Q: The target is neocarzinostatin, with this sequence: MQRNSVRALCVLGGATAVATALAFPQIAAASPSPSISATPSTGLTDGTVVTATVNGFTAGGTVQVSECAIPSAGLIVCDKSQVARITTDATGSASTTVTARKSFTGYTLDGTQWGPVDCPTVPGGCLIGAVDQPVTVHVGVPISFQ

The starting binder is an antibody Fv: VH: EVQLVESGGGLVQPGGSLRLSCAASGFTLDGYNIHWVRQAPGKGLEWVGWIVALTKVIDYADSVKGRFTISADTSKNTAYLQMNSLRAEDTAVYYCARINEITSYWGQGTLVTVSS VL: DIQMTQSPSSLSASVGDRVTITCRASQDINIWLAWYQQKPGKAPKLLIYSASRLQSGVPSRFSGSGSGTDFTLTISSLQPEDFATYYCQQYDDNRATFGQGTKVEIK

Predicted complex (target, then binder):
């Protein structure tokens, strides 16, 4: 769905007011949804530097970006050794780099050590993830290694 | 605001089919775990299955494997539960939920009644 | 499948009582256990994650403990809004199984 705001503004005047419907109601845009992209995201080797771009976060807010995985049904675990801590601009956007590793020690979002992640074998592979502070939003983009 | 809204529940005969929808708003499904959980009247919660929409990792409870299919359409920001070969014991309120280790968001649930 | 067994199935208590609910896993699930509260007609609400970590906005009278196979939810001083059904849920594997629930009723 488009992220447009819906504004049903009708300005009526005179007998031909509708030609003014031409006052097309602007569809009101919803607030942008947080998102992340990563380049490159495929064909990676251990140690490839990935550029991560986040959008749609709270403007001026703090975002943490790192490599993550989903090893089980209720867990998201991330590499704490290479967390990028960034501040979004006036539009809620920012870019940073993350060094992608084929394996890392995974930590839960609350900081508890989970254990070793092996990207080639973890269900669904690894991803570059971003979370706001305090955590209300988590987004991710998959990455794949040769 | 994060919301999940289930729809598609209703009355169906044994052996029939239904497709439930879980429409997400306030977030994109990509990279999230979406769970289906059901609750028979007066009974406890029973996990049905899950999908990571972006990676398409999927798993099911043994009680529904082979009869139910979970999918997602990221362009519609919606997850689905296709239920086939329905039985009386499938009668329940069906929830979809976005769960990780530190947050959970649940829909309101949709009732499926399997009865002749 | 990992089986989760709760005790008791139900209990009656008064406002101000200390309430303890237990959950046993059929195998070692480390600390990957959550506790949920559910009131009639409502979706479940997460209370405790990682066995002992309190979810944001949950009152400090709730606490969780345990690791491995044996886990406990404690409500230190029961309040009127705490009369509900409580579920444990494991998330150590790809199948997020729930316990059968414990109904906490007003005495």
């Amino acid at each position: 769905m488009q992220r447009n705001s819906v504004r049903a503004l009708c300005v009526l005047g005179g007998a031909t007011a509708v030609a003014t419907a031409l006052a097309f109601p602007q569809i009101a845009a919803a607030s942008p949804s947080p998102s992340i992209s990563a380049t490159p995201s495929t064909g990676l080797t251990d140690g490839t530097v990935v550029t991560a771009t986040v959008n749609g976060f709270t403007a001026g807010g703090t975002v943490q970006v790192s490599e993550c995985a989903i090893p089980s049904a209720g867990l998201i675990v991330c590499d704490k050794s290479q967390v990028a801590r960034i501040t979004t601009d006036a539009t809620g956007s920012a870019s940073t780099t993350v060094t992608a590793r084929k394996s890392f020690t995974g930590y839960t979002l609350d900081g508890t050590q989970w254990g070793p992640v092996d990207c080639p074998t973890v269900p669904g592979g690894c991803l570059i993830g971003a979370v706001d502070q305090p955590v209300t939003v988590h987004v991710g983009v998959p990455i794949s290694f040769q | 605001e994060v919301q999940l809204v289930e729809s598609g529940g209703g009355l169906v005969q044994p052996g029939g089919s239904l497709r439930l929808s879980c429409a997400a708003s306030g977030f994109t499904l990509d990279g999230y775990n979406i769970h289906w959980v059901r609750q028979a009247p007066g009974k406890g919660l029973e996990w049905v299955g899950w999908i990571v929409a972006l990676t398409k990792v999927i798993d099911y409870a043994d009680s529904v494997k082979g009869r139910f299919t979970i999918s997602a359409d990221t362009s519609k920001n919606t997850a689905y539960l296709q239920m086939n070969s329905l039985r009386a014991e499938d009668t329940a309120v069906y929830y979809c939920a976005r769960i990780n280790e530190i947050t959970s968001y649940w829909g309101q649930g949709t009732l499926v009644t399997v009865s002749s | 499948d990992i089986q989760m067994t709760q005790s008791p199935s139900s209990l009656s208590a008064s406002v101000g009582d200390r309430v303890t609910i237990t959950c046993r896993a059929s195998q070692d699930i480390n600390i990957w256990l959550a506790w949920y509260q559910q009131k009639p007609g409502k979706a479940p609400k997460l209370l405790i994650y990682s066995a002992s970590r309190l979810q944001s906005g949950v009152p400090s009278r709730f606490s969780g403990s345990g690791s491995g196979t044996d886990f406990t939810l404690t409500i230190s001083s029961l309040q009127p809004e705490d009369f509900a059904t409580y579920y444990c849920q494991q998330y150590d594997d790809n199948r997020a199984t729930f316990g059968q629930g414990t109904k906490v009723e007003i005495k």

Where do they meet?

A: The antibody surrounds the target loop from Ile70 to Ile76. The heavy chain also reaches the target strand from His138 to Pro142, and both chains meet the stretch from Thr108 to Trp114. Numbering is sequential along each chain, with no antibody scheme. Structures and outcomes alike are computed: a prediction, rather than an assay, decides each verdict.

Q: Call the best design so far the parent sequence. Does light-chain Trp32→Gly + Asp93→Leu reduce binding?

A: Yes, predicted binding falls sharply. In the parent, light-chain Trp32 rests against target Leu75, Thr108 and Trp114, while light-chain Asp93 shares a backbone hydrogen bond with target Ala73. The mutant cannot be placed reliably. Losing the large ring is a plausible cost, but either swap could be responsible.

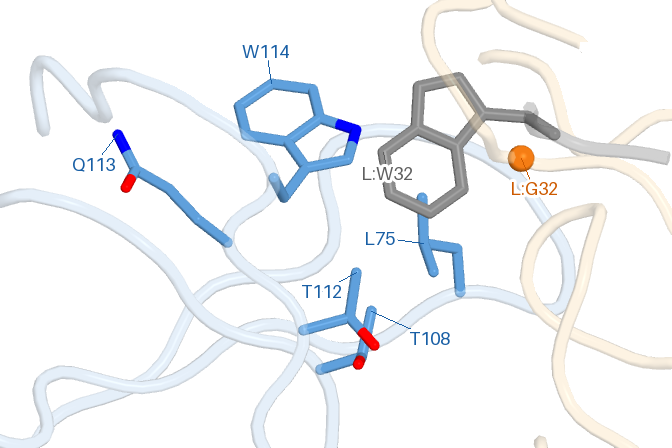
Light-chain Trp32→Gly near target Leu75, Thr108 and Trp114, with the old side chain gray, the new one orange and target residues blue. The close-ups each come from a single predicted structure, whose polar contacts are dashed; some don't hold up in repeat predictions, and the text doesn't count them.

Q: Is the effect of heavy-chain Gly26→Asp on affinity positive, negative, or null?

A: Essentially null in the prediction, so the parent stays. The glycine only grazes target Ser33 and Pro34, and the aspartate finds no lasting partner.

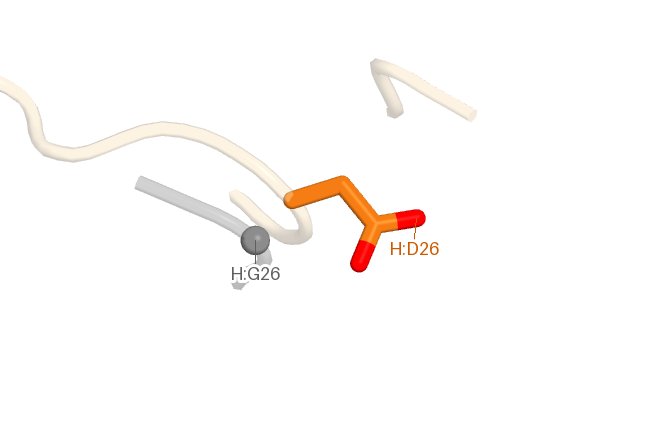
Heavy-chain Gly26→Asp, with no target residue near enough to draw.

Q: Would you expect light-chain Ile31→Leu to destabilise the complex?

A: No, predicted stability is about the same, and the swap is not kept. Both side chains just brush target Thr112. Heavy-chain Asn33 loses its hydrogen bond to the target Ala73 backbone, at no evident cost.

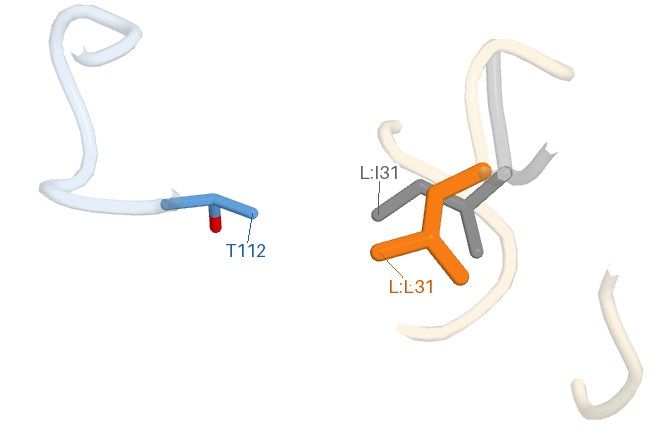
Light-chain Ile31→Leu beside target Thr112.

Q: Could light-chain Asp93→Ile give the binder a tighter hold?

A: No, the predicted hold is looser. The aspartate bonds backbone to backbone with target Ala73, whereas the mutant has no dependable binding geometry. Isoleucine has the same backbone groups, so the contact alone doesn't explain this. Its branched, nonpolar side chain may disfavor the loop shape that presents them.

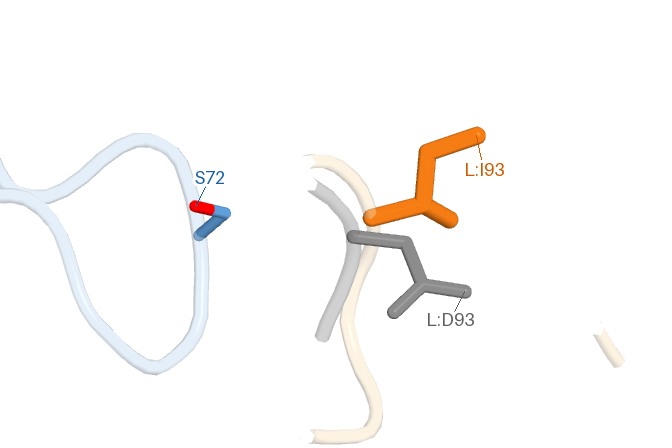
Light-chain Asp93→Ile beside target Ser72.

Q: Would you expect heavy-chain Glu101→Asn + light-chain Arg95→Val to loosen the hold?

A: No, the modelled hold hardly changes, and the parent stays. Heavy-chain Asn101 keeps the backbone bond to target Gly74 and the packing against Leu75, but gives up glutamate's contacts with target Ile76, Thr108 and Leu109. Light-chain Val95 loses a faint touch on target Ala73. Heavy-chain Asn33 and His35 also lose their bonds to that alanine. The contacts leave it unclear why so many losses are tolerated.

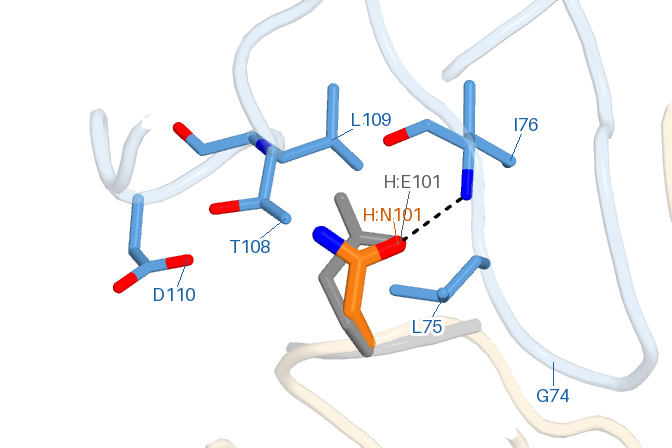
Heavy-chain Glu101→Asn among target Gly74, Leu75, Ile76, Thr108 and Leu109.

Q: Does light-chain Tyr91→Gly reduce binding?

A: Yes, the predicted drop is large. The tyrosine lies against target Gly74 and Leu75, and its backbone hydrogen-bonds to target Ser72. With glycine, no convincing arrangement emerges. Removing the ring probably takes away packing on the central loop and makes the binder's backbone more flexible.

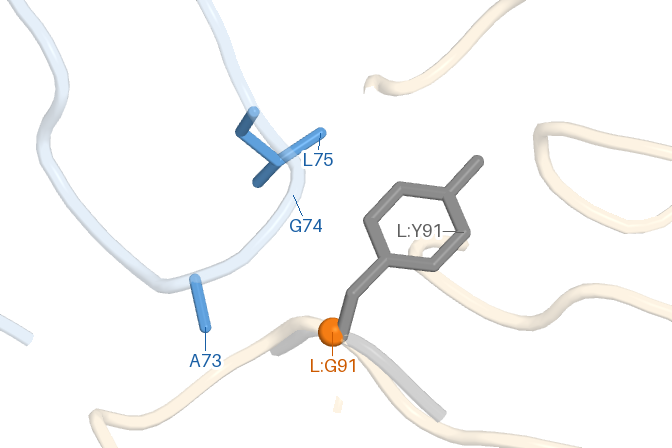
Light-chain Tyr91→Gly beside target Ala73, Gly74 and Leu75.

Q: Is the effect of heavy-chain Leu54→Lys positive, negative, or null?

A: Strongly negative for predicted affinity. The leucine, in CDR-H2, covers target Val141 and Pro142, and the mutant's placement is uncertain. That nonpolar patch likely offers nothing to compensate for burying a charge.

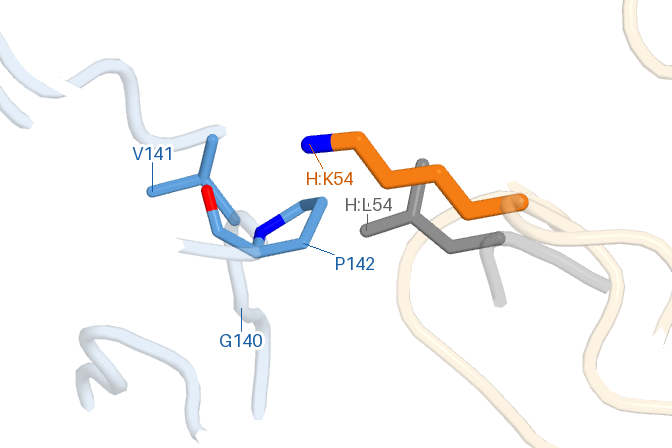
Heavy-chain Leu54→Lys laid onto the parent's pose, near target Gly140, Val141 and Pro142.

Q: Would you expect heavy-chain Gly31→Ile to destabilise the complex?

A: No, the complex is predicted to be much more stable, and this mutant becomes the parent sequence. The glycine, in CDR-H1, only skims target Ile70 and His138. Isoleucine nestles against target Ile76, Leu127, His138 and Val139. Filling this largely hydrophobic space apparently outweighs two losses: the heavy-chain Glu101 bond to target Ile76, and heavy-chain Ile102 packing against target Val135.

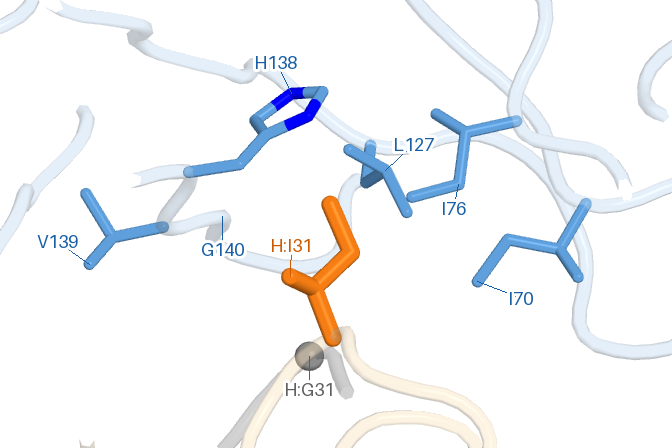
Heavy-chain Gly31→Ile among target Ile76, Leu127, His138 and Val139.

Q: Could heavy-chain Ile31→Lys tighten the hold?

A: No, a far looser hold is predicted. Where isoleucine sits against target Ile76, Leu127, His138 and Val139, lysine yields no trustworthy fit. Bulk alone seems insufficient here, probably because these surroundings suit a charged tip poorly.

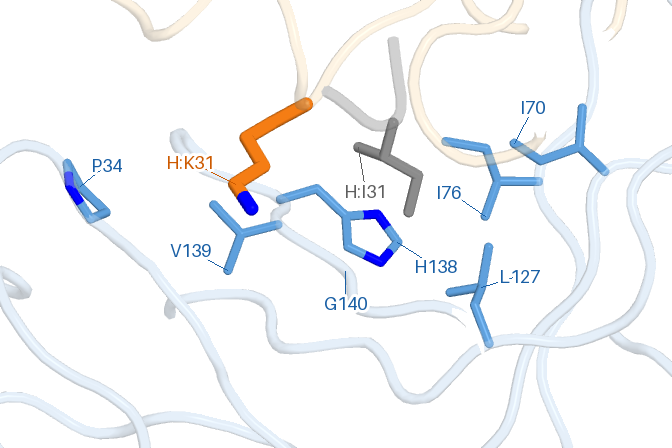
Heavy-chain Ile31→Lys laid onto the parent's pose, near target Ile76, Leu127, His138 and Val139.

Q: Would you expect heavy-chain Ile31→Gly + light-chain Trp32→Phe to loosen the hold?

A: Yes, it loosens greatly in the prediction, leaving the new contacts uncertain. The mutant removes the isoleucine's packing and shrinks the ring facing target Leu75, Thr108 and Trp114. Returning to glycine could account for much of the loss, so phenylalanine's own effect is unknown.

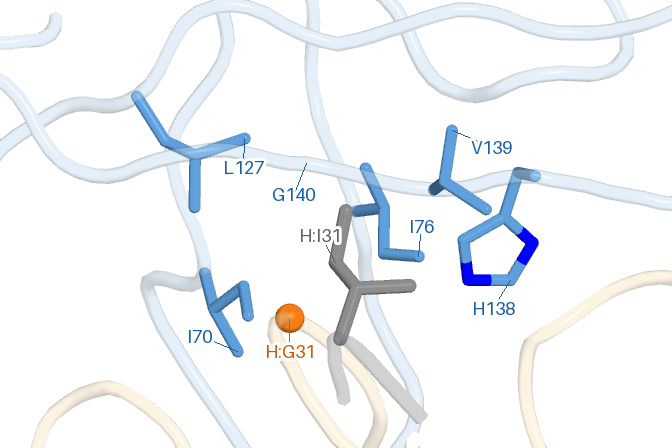
Heavy-chain Ile31→Gly near target Ile76, Leu127, His138 and Val139.

Q: Does heavy-chain Asp30→Asn + light-chain Asp92→Glu reduce binding?

A: No, predicted binding increases, and both swaps enter the parent sequence. Heavy-chain Asp30 scarcely reaches target Val139, but asparagine packs against it and hydrogen-bonds to the target Gly140 backbone. Light-chain residue 92 only grazes target Ser72 either way. The neutral amide, which can donate a hydrogen bond as aspartate cannot, is the likelier contributor, though neither swap appears alone.

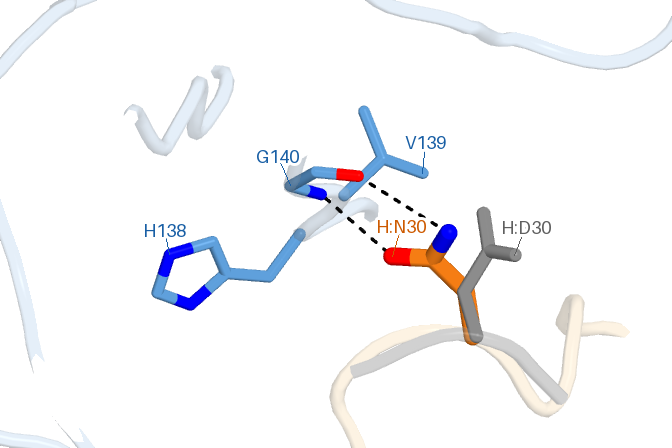
Heavy-chain Asp30→Asn beside target His138, Val139 and Gly140.

Q: Is the effect of light-chain Asp93→Asn positive, negative, or null?

A: About null for computed affinity, so aspartate stays. The backbone bond to target Ala73 survives, and heavy-chain Asn33 gains one to the target Gly74 backbone. Since asparagine is tolerated where isoleucine is not, shape or polarity seems to matter more than charge.

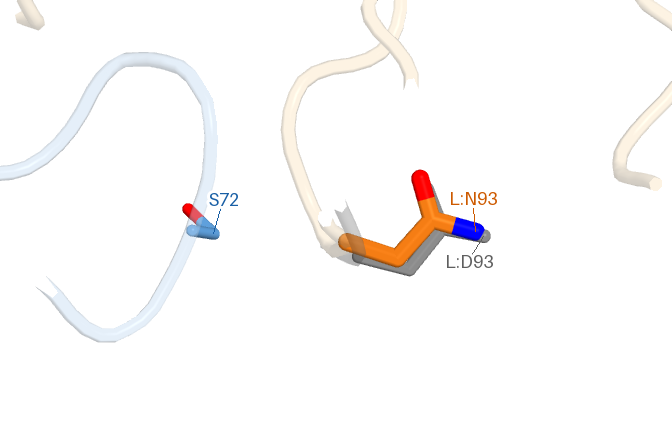
Light-chain Asp93→Asn beside target Ser72.

Q: Would you expect heavy-chain Ile31→Val + light-chain Ala96→Val to destabilise the complex?

A: Yes, the modelled complex is less stable. Heavy-chain Val31 still meets target Ile76, His138 and Val139 but no longer reaches Leu127. Light-chain residue 96 remains at the edge of target Ala73. Despite some gains elsewhere, heavy-chain Tyr32, His35 and Trp50 lose packing. The shorter reach at heavy-chain 31 may matter, but the two swaps cannot be separated.

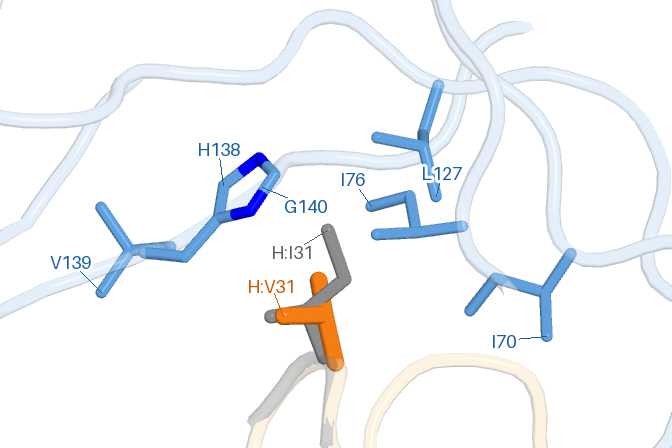
Heavy-chain Ile31→Val among target Ile76, Leu127, His138 and Val139.

Q: Could heavy-chain Asn30→Ser + Ile102→Arg give a tighter hold?

A: No, a looser one is expected. Serine merely brushes target Val139 and Gly140, without asparagine's hydrogen bond. Arginine keeps isoleucine's contact with target Asp110, forming no salt bridge, and loses target Leu109. Heavy-chain Trp50 and Leu54 also shed contacts. Either swap could contribute.

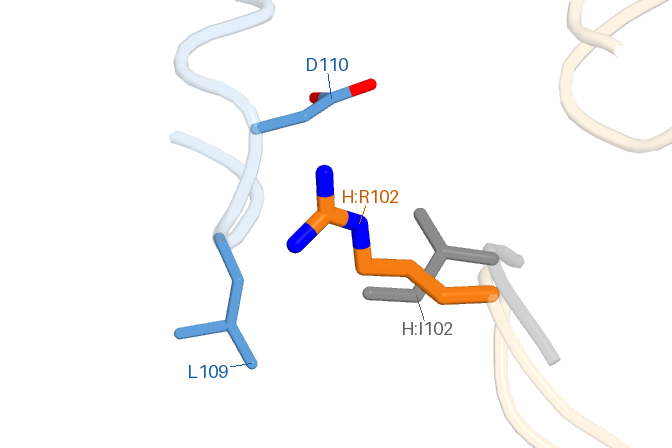
Heavy-chain Ile102→Arg beside target Leu109 and Asp110.

Q: Would you expect heavy-chain Asn33→Gln to loosen the hold?

A: No, the predicted hold tightens, and the swap joins the parent sequence. By this stage the asparagine only skims the central target loop. Glutamine hydrogen-bonds to the backbone of target Ser72, Gly74 and Leu75 and packs against Ala73 and Gly74. Its extra methylene probably brings the amide within reach. In CDR-H3, heavy-chain Asn100 gains packing with target Leu109 and heavy-chain Glu101 bonds to target Thr108, while heavy-chain Ile102 leaves target Asp110.

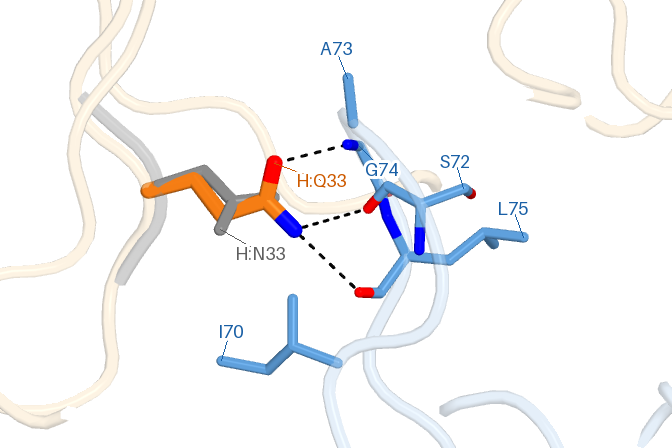
Heavy-chain Asn33→Gln beside target Ser72, Ala73, Gly74 and Leu75.

Q: Does heavy-chain Val52→Leu + light-chain Trp32→Gln reduce binding?

A: Yes, computed binding is far weaker. Heavy-chain residue 52 meets target Ile70 in both forms. Light-chain Gln32, however, loses target Thr108 and hardly reaches Leu75 and Trp114. Heavy-chain Gln33 and Trp50 also lose some contact with the central loop. The missing aromatic surface is the likelier cause, although the larger leucine could disturb its neighbors.

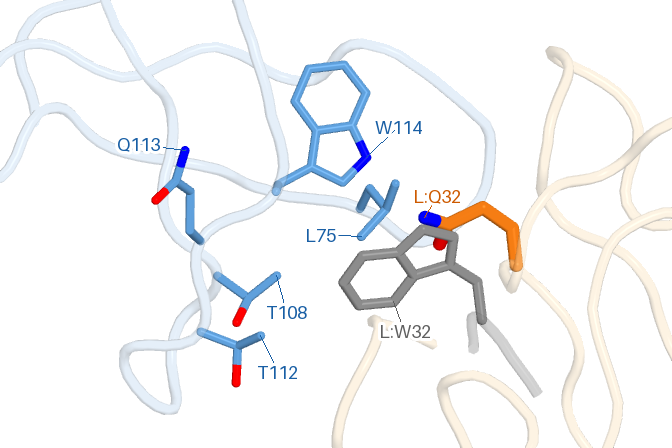
Light-chain Trp32→Gln near target Leu75, Thr108 and Trp114.

Q: Is the effect of heavy-chain Tyr32→Val + Trp50→Phe positive, negative, or null?

A: Negative for predicted affinity. Tyrosine lies against target His138 and bonds to its backbone, whereas valine only grazes it. Tryptophan spans target Ile70, Ser72 and Ala73, whereas phenylalanine makes no consistent contact. Both smaller side chains seem to fall short, though their shares of the loss are unknown.

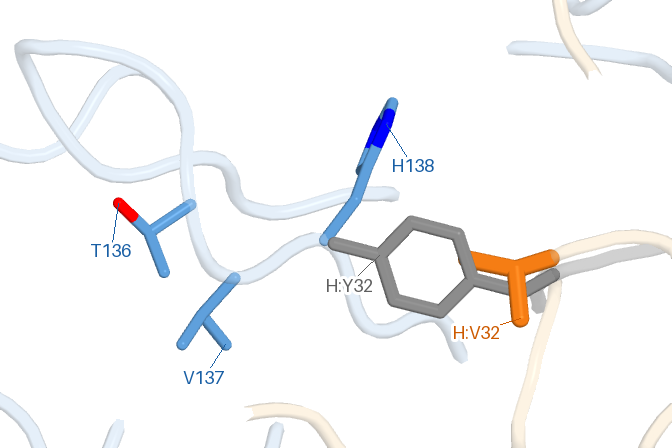
Heavy-chain Tyr32→Val near target Thr136, Val137 and His138.

Q: Which design comes out best overall?

A: The one carrying heavy-chain Asp30→Asn + Gly31→Ile + Asn33→Gln and light-chain Asp92→Glu. It is predicted to bind far better than the start, with a confidently modelled interface.

Its sequence is: VH: EVQLVESGGGLVQPGGSLRLSCAASGFTLNIYQIHWVRQAPGKGLEWVGWIVALTKVIDYADSVKGRFTISADTSKNTAYLQMNSLRAEDTAVYYCARINEITSYWGQGTLVTVSS VL: DIQMTQSPSSLSASVGDRVTITCRASQDINIWLAWYQQKPGKAPKLLIYSASRLQSGVPSRFSGSGSGTDFTLTISSLQPEDFATYYCQQYEDNRATFGQGTKVEIK

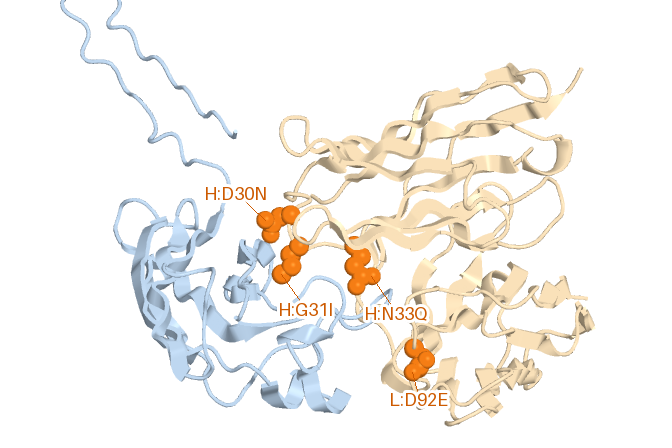
The whole final complex, with the target pale blue, the binder pale orange and side chains that differ from the start as orange spheres.

Q: What does this target want from a binder?

A: The predictions favor a CDR-H1 that combines hydrophobic packing with hydrogen bonds to the target's backbone. The clearest cases are heavy-chain Ile31, against target Ile76, Leu127 and Val139, and heavy-chain Gln33, whose amide reaches the central loop. Heavy-chain Asn30 probably helps at target Gly140.

They also favor keeping light-chain Tyr91 against target Gly74 and Leu75, nonpolar heavy-chain Leu54 over target Val141 and Pro142, and a small polar aspartate or asparagine at light-chain 93. Large aromatics at light-chain 32 and heavy-chain 32 and 50 look valuable, as does heavy-chain Ile102 beside target Leu109, though that evidence comes only from paired swaps.

They disfavor lysine at heavy-chain 31 or 54, glycine at heavy-chain 31 or light-chain 91, and isoleucine at light-chain 93. The swaps at the rim, at heavy-chain 26 and light-chain 31, make little predicted difference.